# Reshaping a nanobody against a Faecalibacterium protein

The target, an endonuclease/exonuclease/phosphatase domain-containing protein from Faecalibacterium: MAVFSRAPITQTENLLLSRSNDYSYWKTRRALGICAGDVWYYAVHMGWWKDEEEPFADQWNALEATAGAKPMAFLLGDFNSEADVRGEGYDLILCSGWQDTYRLAQQRDDGYTVVQAIDGWRDAPDASAKKRIDQIWCSKAVPVRSSRVVFRGTQEPQVSDHAGVLIEL

The starting nanobody: QVQLVESGGGLVQAGGSLRLSCTASGRTIDELYVAWFRQAPGKEREFLATVGYSGDKPYYMDSVKGRFTISRDKGKNTVYLQMDSLKPEDTAVYYCTAVARGGITTPYWGQGTQVTVSS

Computed backbone of the complex, before any changes:
Amino acid sequence: MAVFSRAPITQTENLLLSRSNDYSYWKTRRALGICAGDVWYYAVHMGWWKDEEEPFADQWNALEATAGAKPMAFLLGDFNSEADVRGEGYDLILCSGWQDTYRLAQQRDDGYTVVQAIDGWRDAPDASAKKRIDQIWCSKAVPVRSSRVVFRGTQEPQVSDHAGVLIEL
Amino acid sequence: QVQLVESGGGLVQAGGSLRLSCTASGRTIDELYVAWFRQAPGKEREFLATVGYSGDKPYYMDSVKGRFTISRDKGKNTVYLQMDSLKPEDTAVYYCTAVARGGITTPYWGQGTQVTVSS
């Protein structure tokens, strides 16, 4: 994971979210935080709600303990919690008081960051389902002018099995 | 539109039990995703447990699993948190939160109820 900023980065954090701290283990999860312009930004790649070894809720609790204490923070990345699957991780983030910038946006597209079968999951029962699992959250409501999916092969080339998210404040 | 009122906190000796209540008005609890959080003095708020919409199995963090139980009473429009085998480290203000099913994504919060566990 990497974070880039045009404004000077004044502080950084590397948060362990998973139970595992083995860097070579694929379920080991970290958040990379930067502070720029007195706002914190955390790049994330979260585990799944139903993962018994590395459950989403443990990782969310670890992330929120630090990011929720900042005066202002954004969380950006793959949450592996689909916005359309209610009753799981998406709702936990909402109940924690975070705001979904996609839903705050005045202008938005369909929001789906996965629209094709992921290679490792082609035979799954929901392999053709569209998913919004790459998300941007803010700790307090802010005006959001737009939210759009990028690099999905329409206006920008597809470069991954996940599309990107671009918000304009 | 939705209001949540917690009750049932108090002082209890270690090893004791309390039952917290989260009573909703404005919507039926069948339309609410309900989560319990706590915040100890000088600590960050901590997620504890949740019950999803109808039929879903409750989820518990390891720190409370086996000691805390979520249940619902639809007739009273109330979600309970039964807390058994209480420890001094369970001392905190306990909050229920809820998010309504449908398009509304703003969470509802109760005012909190104090639980104090003496050694």

The target site includes a helical stretch carrying Asp91, Leu92, Leu94, Cys95 and Ser96, preceded by a loop with Arg86 and Gly87. Trp49, Ala57 and Asp58 lie to one side, and Arg103 to the other. The nanobody meets this surface with its three binding loops, CDR1 to CDR3, and part of its framework.

Numbering runs sequentially along each chain and follows no antibody scheme. Every swap is in the binder, and each trial is compared with the best design so far, called the reference. All structures and binding outcomes here are computed, not measured.

## Trial 1

With aspartate in place of Tyr53 and arginine in place of Ala98, the predicted binding outlook is strongly negative. The variant has no reliable pose. In the reference, CDR2's Tyr53 lies against target Arg86 and Gly87 and hydrogen-bonds to Asp91. Aspartate removes the ring and could repel Asp91, while arginine may crowd a CDR3 spot that only grazes target Cys95.

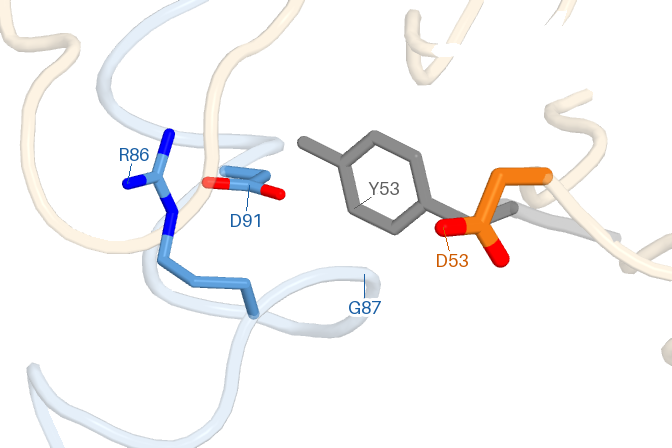
Aspartate in place of Tyr53, laid onto the earlier pose by target Arg86, Gly87 and Asp91, with the old side chain gray, the new one orange and target residues blue. Here and below, any dashes link polar atoms that lie close in one sampled model; the text counts only contacts that most of the models share.

## Trial 2

Asparagine in place of Tyr33, with glutamine in place of Ile104, is predicted to be highly detrimental to binding. No dependable pose emerges. CDR1's Tyr33 covers target Gly87, Asp91, Leu92 and Cys95, a span that small, polar asparagine probably cannot match. Ile104 has no steady contact to lose, so position 33 is the likelier cause.

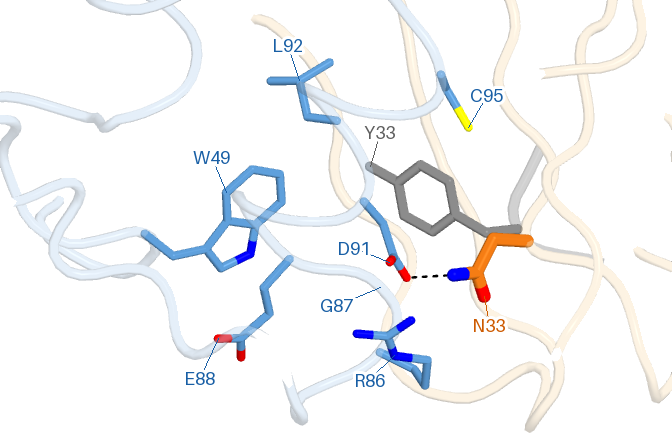
Asparagine in place of Tyr33, with target Gly87, Asp91, Leu92 and Cys95.

## Trial 3

Predicted binding with methionine in place of Tyr59, arginine in place of Gly103 and tryptophan in place of Thr105 worsens sharply. The pose is uncertain, and all three original residues touch the target: Tyr59 at Trp49 and Ala57, Gly103 through a backbone hydrogen bond to Arg103, and Thr105 at Leu94 and Arg103. The new arginine may repel the target's, and tryptophan may be too bulky.

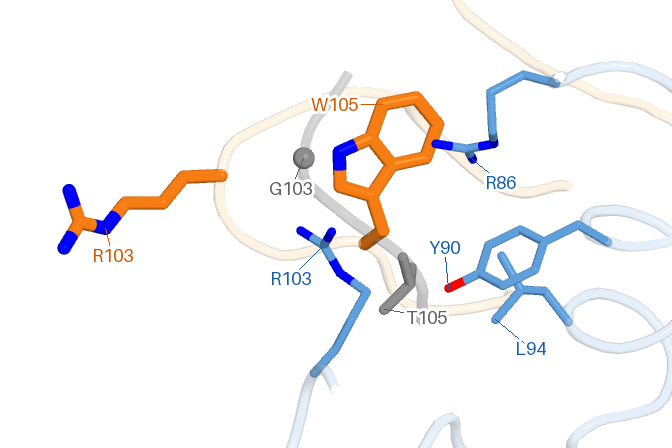
Tryptophan in place of Thr105 and arginine in place of Gly103, laid onto the earlier pose by target Leu94 and Arg103.

## Trial 4

With phenylalanine in place of Tyr33 and threonine in place of Gly52, the predicted outlook is positive. Phe33 keeps the tyrosine's packing partners, suggesting that the ring matters and the hydroxyl is dispensable. Thr52 brushes target Gly87. Binder Tyr59 gains packing on target Pro55 and a hydrogen bond to Asp58, while binder Pro107 leaves target Cys95. Both swaps enter the reference, and their effects cannot be separated.

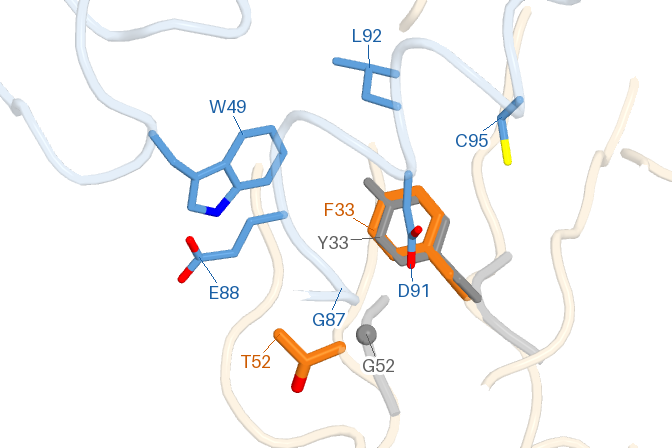
Phenylalanine in place of Tyr33 and threonine in place of Gly52, with target Gly87, Asp91, Leu92 and Cys95.

## Trial 5

Histidine in place of Tyr53, serine in place of Tyr59 and proline in place of Thr97 are together expected to harm binding greatly. His53 only skims target Arg86 and Gly87, with no hydrogen bond to Asp91. Ser59 gives up target Trp49, Pro55 and Asp58 and scarcely reaches Ala57. Pro97 loosens the contact with target Cys95. The smaller replacements for the tyrosines seem to leave much of the site uncovered.

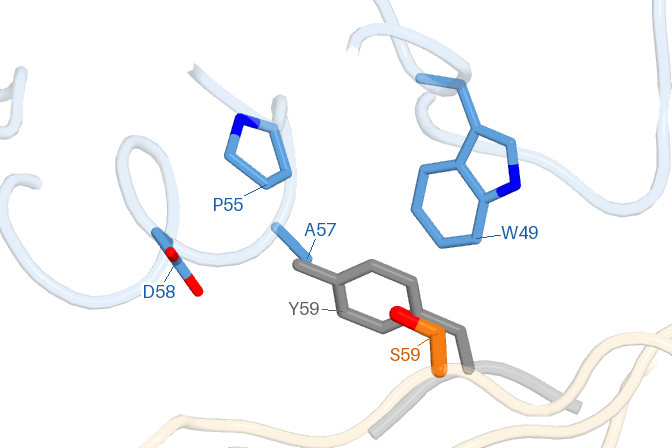
Serine in place of Tyr59, with target Trp49, Pro55, Ala57 and Asp58.

## Trial 6

Modelled binding with isoleucine in place of Ala98, proline in place of Gly103 and threonine in place of Ile104 worsens. Before and after, these CDR3 positions only graze target Cys95, Arg103 and Arg86, respectively. The contacts do not explain the drop, though proline might restrict a loop shape that glycine allows.

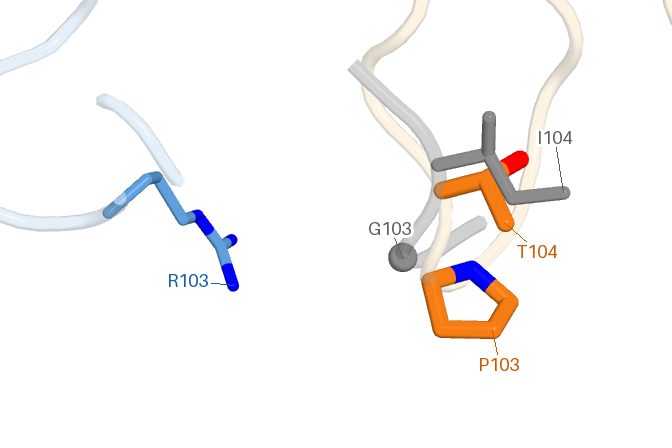
Threonine in place of Ile104 and proline in place of Gly103, with target Arg103.

## Trial 7

With lysine in place of Phe33, alanine in place of Tyr53, glutamate in place of Gly103 and leucine in place of Pro107, the computed outlook is strongly negative. No trustworthy pose remains. Both rings over target Gly87 and Asp91 disappear, a plausible cause, and lysine brings charge toward nonpolar Leu92. The CDR3 swaps alter positions next to target Arg103 and Leu94, with unknown effect.

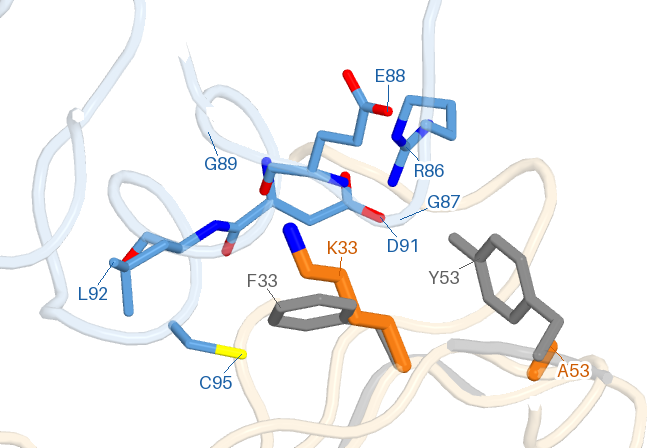
Lysine in place of Phe33 and alanine in place of Tyr53, laid onto the earlier pose by target Arg86, Gly87, Asp91, Leu92 and Cys95.

## Trial 8

Methionine in place of Phe33, with glutamate in place of both Arg101 and Gly103, is predicted to be very damaging to binding. Met33 retains target Gly87 and Asp91 but loses Leu92 and Cys95. Glu101 merely brushes target Arg86, and Glu103 finds no steady partner, so neither acid forms a salt bridge. A few contacts appear elsewhere, but binder Thr97 and Thr105 also lose their packing on the target helix.

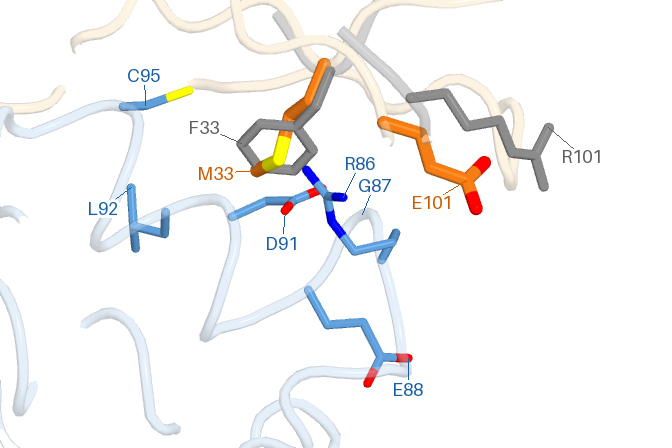
Methionine in place of Phe33 and glutamate in place of Arg101, with target Arg86, Gly87, Asp91, Leu92 and Cys95.

## Trial 9

Predicted binding with valine in place of Ile29, glutamate in place of Arg101 and alanine in place of Pro107 improves. Ala107 packs on target Cys95, whereas the proline rested on Leu94. Positions 29 and 101 have no steady contact before or after, though removing a positive charge near target Arg86 may help. Binder Arg45 gains a salt bridge with target Glu64, and Thr52 settles onto target Gly87. All three swaps carry forward.

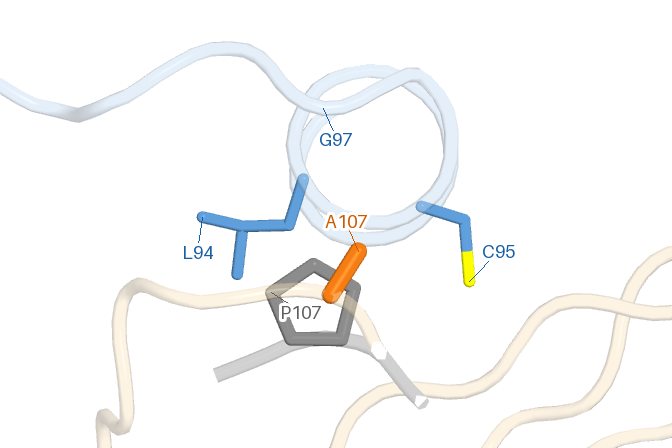
Alanine in place of Pro107, with target Leu94 and Cys95.

## Trial 10

With glycine in place of Ser54, aspartate in place of Gly102, threonine in place of Ile104 and leucine in place of Thr105, the predicted outlook is positive. Only position 105 touches the target steadily, and leucine keeps Arg103 while dropping Leu94. Binder Glu101 gains a backbone hydrogen bond to target Arg86. CDR3 may sit more comfortably, but the contacts explain little. All four swaps join the reference.

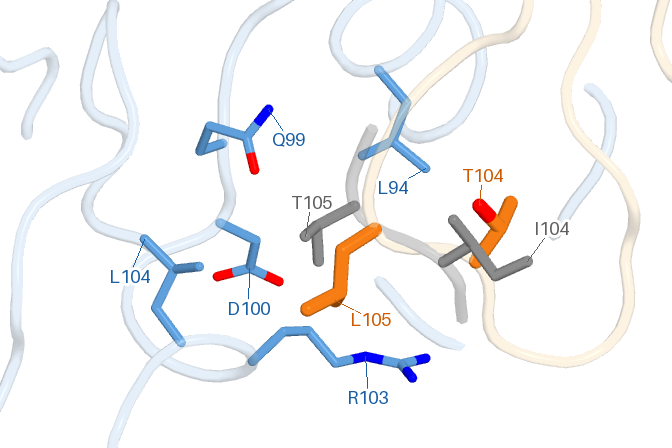
Leucine in place of Thr105 and threonine in place of Ile104, with target Leu94, Arg103 and Leu104.

## Trial 11

Valine in place of Ala98, with aspartate in place of Gly103, is expected to be detrimental to binding. Val98, like alanine, hardly touches target Cys95. Asp103 gains a backbone hydrogen bond to target Arg103, but other CDR3 contacts go: Val99 with target Asp91, Glu101's hydrogen bond to Arg86, and Ala107 with Cys95. A local gain seems to come at the wider loop's expense.

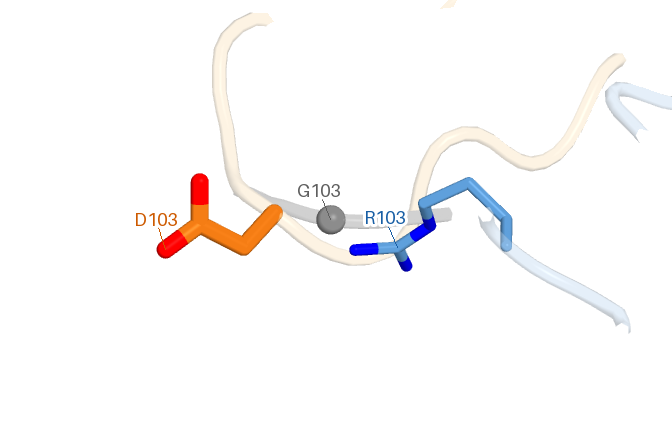
Aspartate in place of Gly103, with target Arg103.

## Trial 12

Computed binding with leucine in place of Phe33, arginine in place of Tyr53 and isoleucine in place of Thr106 falls steeply. Leu33 misses target Leu92 and Cys95, so being nonpolar is apparently not enough. Tyr53 hydrogen-bonds to both target Arg86 and Asp91 in the reference, whereas Arg53 holds no steady contact. Ile106 loses a faint touch on target Gln99, and CDR3's backbone hydrogen bonds to Arg86 vanish.

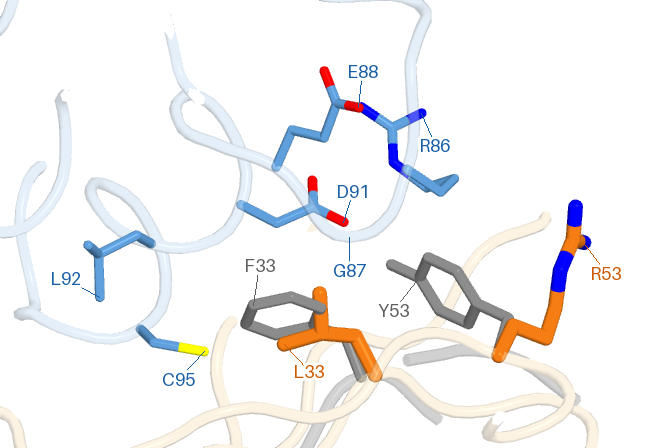
Leucine in place of Phe33 and arginine in place of Tyr53, with target Arg86, Gly87, Asp91, Leu92 and Cys95.

## Trial 13

With glycine in place of Phe33, valine in place of Thr50, glutamate in place of Tyr59 and valine in place of Thr97, the predicted outlook is strongly negative. The variant cannot be placed reliably. The valines resemble the threonines that pack on target Trp49 and Cys95, so the lost rings are likelier causes. Glycine would leave a cavity, and glutamate could repel target Asp58.

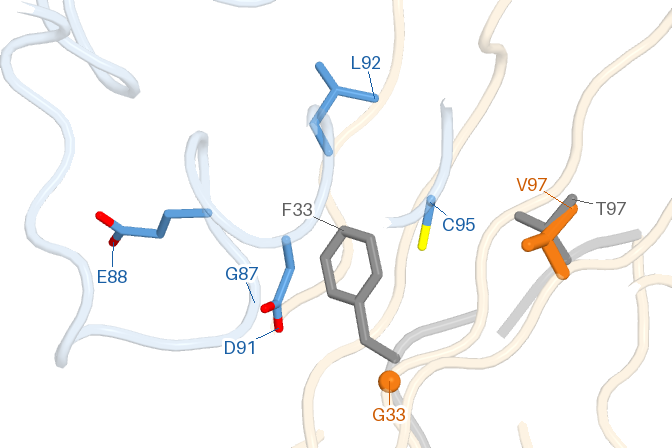
Glycine in place of Phe33 and valine in place of Thr97, with target Gly87, Asp91, Leu92 and Cys95.

## Trial 14

Tyrosine in place of Phe33, glycine in place of Val99 and valine in place of Leu105 are together predicted to weaken binding greatly. Val99 packs on target Asp91, Leu94 and Cys95, while glycine only skims Cys95. Tyr33 shifts from target Leu92 and Cys95 toward Arg86, and binder Tyr53 loses its hydrogen bond to Asp91. Val105 adds contact with target Leu104. Since tyrosine fits position 33 in the starting design, the missing Val99 side chain is a likely contributor.

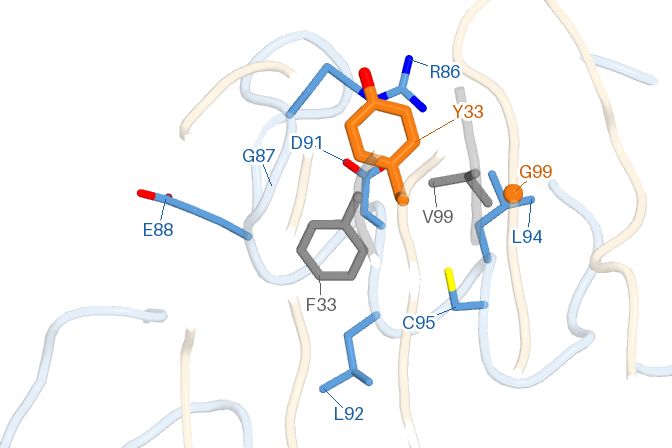
Tyrosine in place of Phe33 and glycine in place of Val99, with target Arg86, Asp91, Leu92, Leu94 and Cys95.

## Trial 15

Modelled binding with methionine in place of Phe33, serine in place of Thr52 and glycine in place of Leu105 worsens sharply. Met33 reaches target Trp49 and keeps Leu92, but again misses Cys95. Gly105 has no side chain to pack on target Arg103, and binder Tyr53 loses its hydrogen bond to Arg86. Ser52 adds a hydrogen bond to the target's Gly87 backbone, apparently too little to compensate.

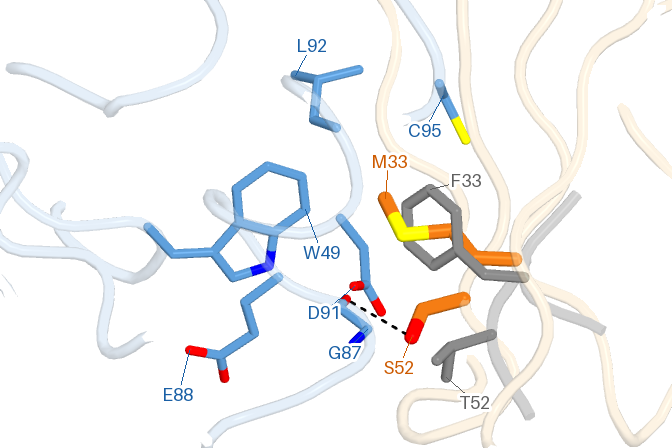
Methionine in place of Phe33 and serine in place of Thr52, with target Trp49, Gly87, Leu92 and Cys95.

## Trial 16

With tyrosine in place of Phe33, phenylalanine in place of Tyr53 and arginine in place of Val99, the computed outlook is strongly negative. Tyr33 preserves its position's contacts. Phe53, lacking a hydroxyl, loses both hydrogen bonds and packs only on target Arg86. Arg99 keeps only target Leu94 and brings positive charge close to Arg86, which loses its hydrogen bonds to the CDR3 backbone. Either of these last two swaps could explain the drop.

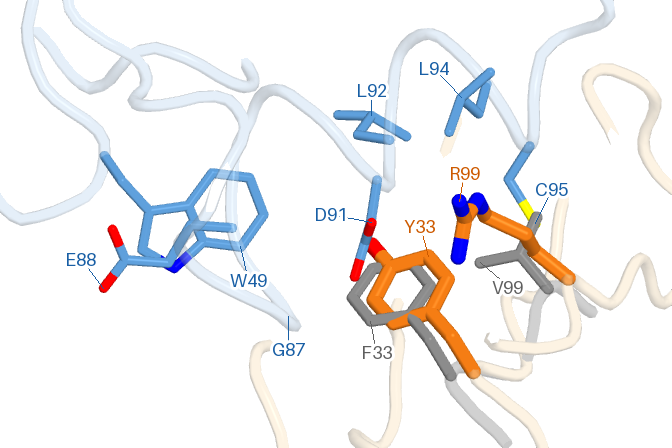
Tyrosine in place of Phe33 and arginine in place of Val99, with target Asp91, Leu92, Leu94 and Cys95.

## Trial 17

Glutamine in place of Phe33, with serine in place of Thr52, is predicted to be detrimental to binding. Ser52 still packs on target Gly87. Gln33 hydrogen-bonds to that residue's backbone and keeps Asp91, but gives up target Leu92 and Cys95. The polar bond may soften the loss of the ring without making up for it.

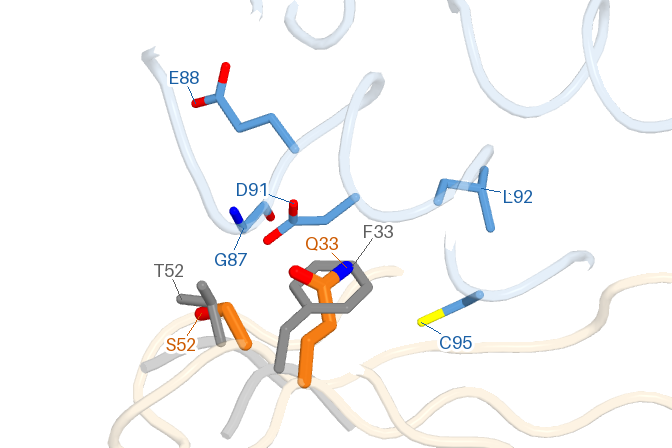
Glutamine in place of Phe33 and serine in place of Thr52, with target Gly87, Asp91, Leu92 and Cys95.

## What this target wants

The best design comes from trial 10 and combines the swaps of trials 4, 9 and 10. Its modelled interface is confident, and its predicted binding is far better than the starting nanobody's.

Its sequence: QVQLVESGGGLVQAGGSLRLSCTASGRTVDELFVAWFRQAPGKEREFLATVTYGGDKPYYMDSVKGRFTISRDKGKNTVYLQMDSLKPEDTAVYYCTAVAEDGTLTAYWGQGTQVTVSS

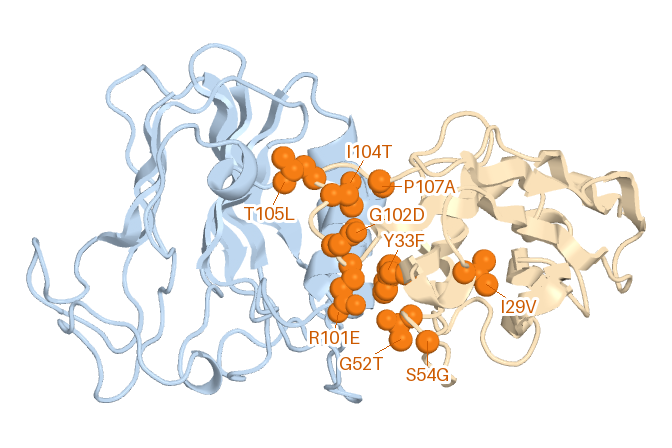
The final complex, with the target pale blue, the binder pale orange and side chains that differ from the start as orange spheres.

Swaps always come in groups, so preferences at single positions are inferences. The predictions favor an aromatic ring at binder position 33, phenylalanine in the best design, spanning target Gly87, Asp91, Leu92 and Cys95. They favor tyrosine at 53, whose hydroxyl can bond to target Arg86 and Asp91, and tyrosine at 59 against target Trp49 and Ala57.

In CDR3, they favor a compact nonpolar side chain at 99 against the target helix, with Thr97 and Ala107 also on target Cys95. Leu105 rests on target Arg103, and the backbone at 100 and 101 bonds to target Arg86. The binder's Phe37, Phe47 and Trp109 add framework packing and are never varied.

The predictions argue against removing the rings at 33, 53 and 59, enlarging binder Ala98, replacing binder Gly103 or putting positive charge near target Arg86. Throughout, a new hydrogen bond tends not to repay lost packing around target Leu92 and Cys95.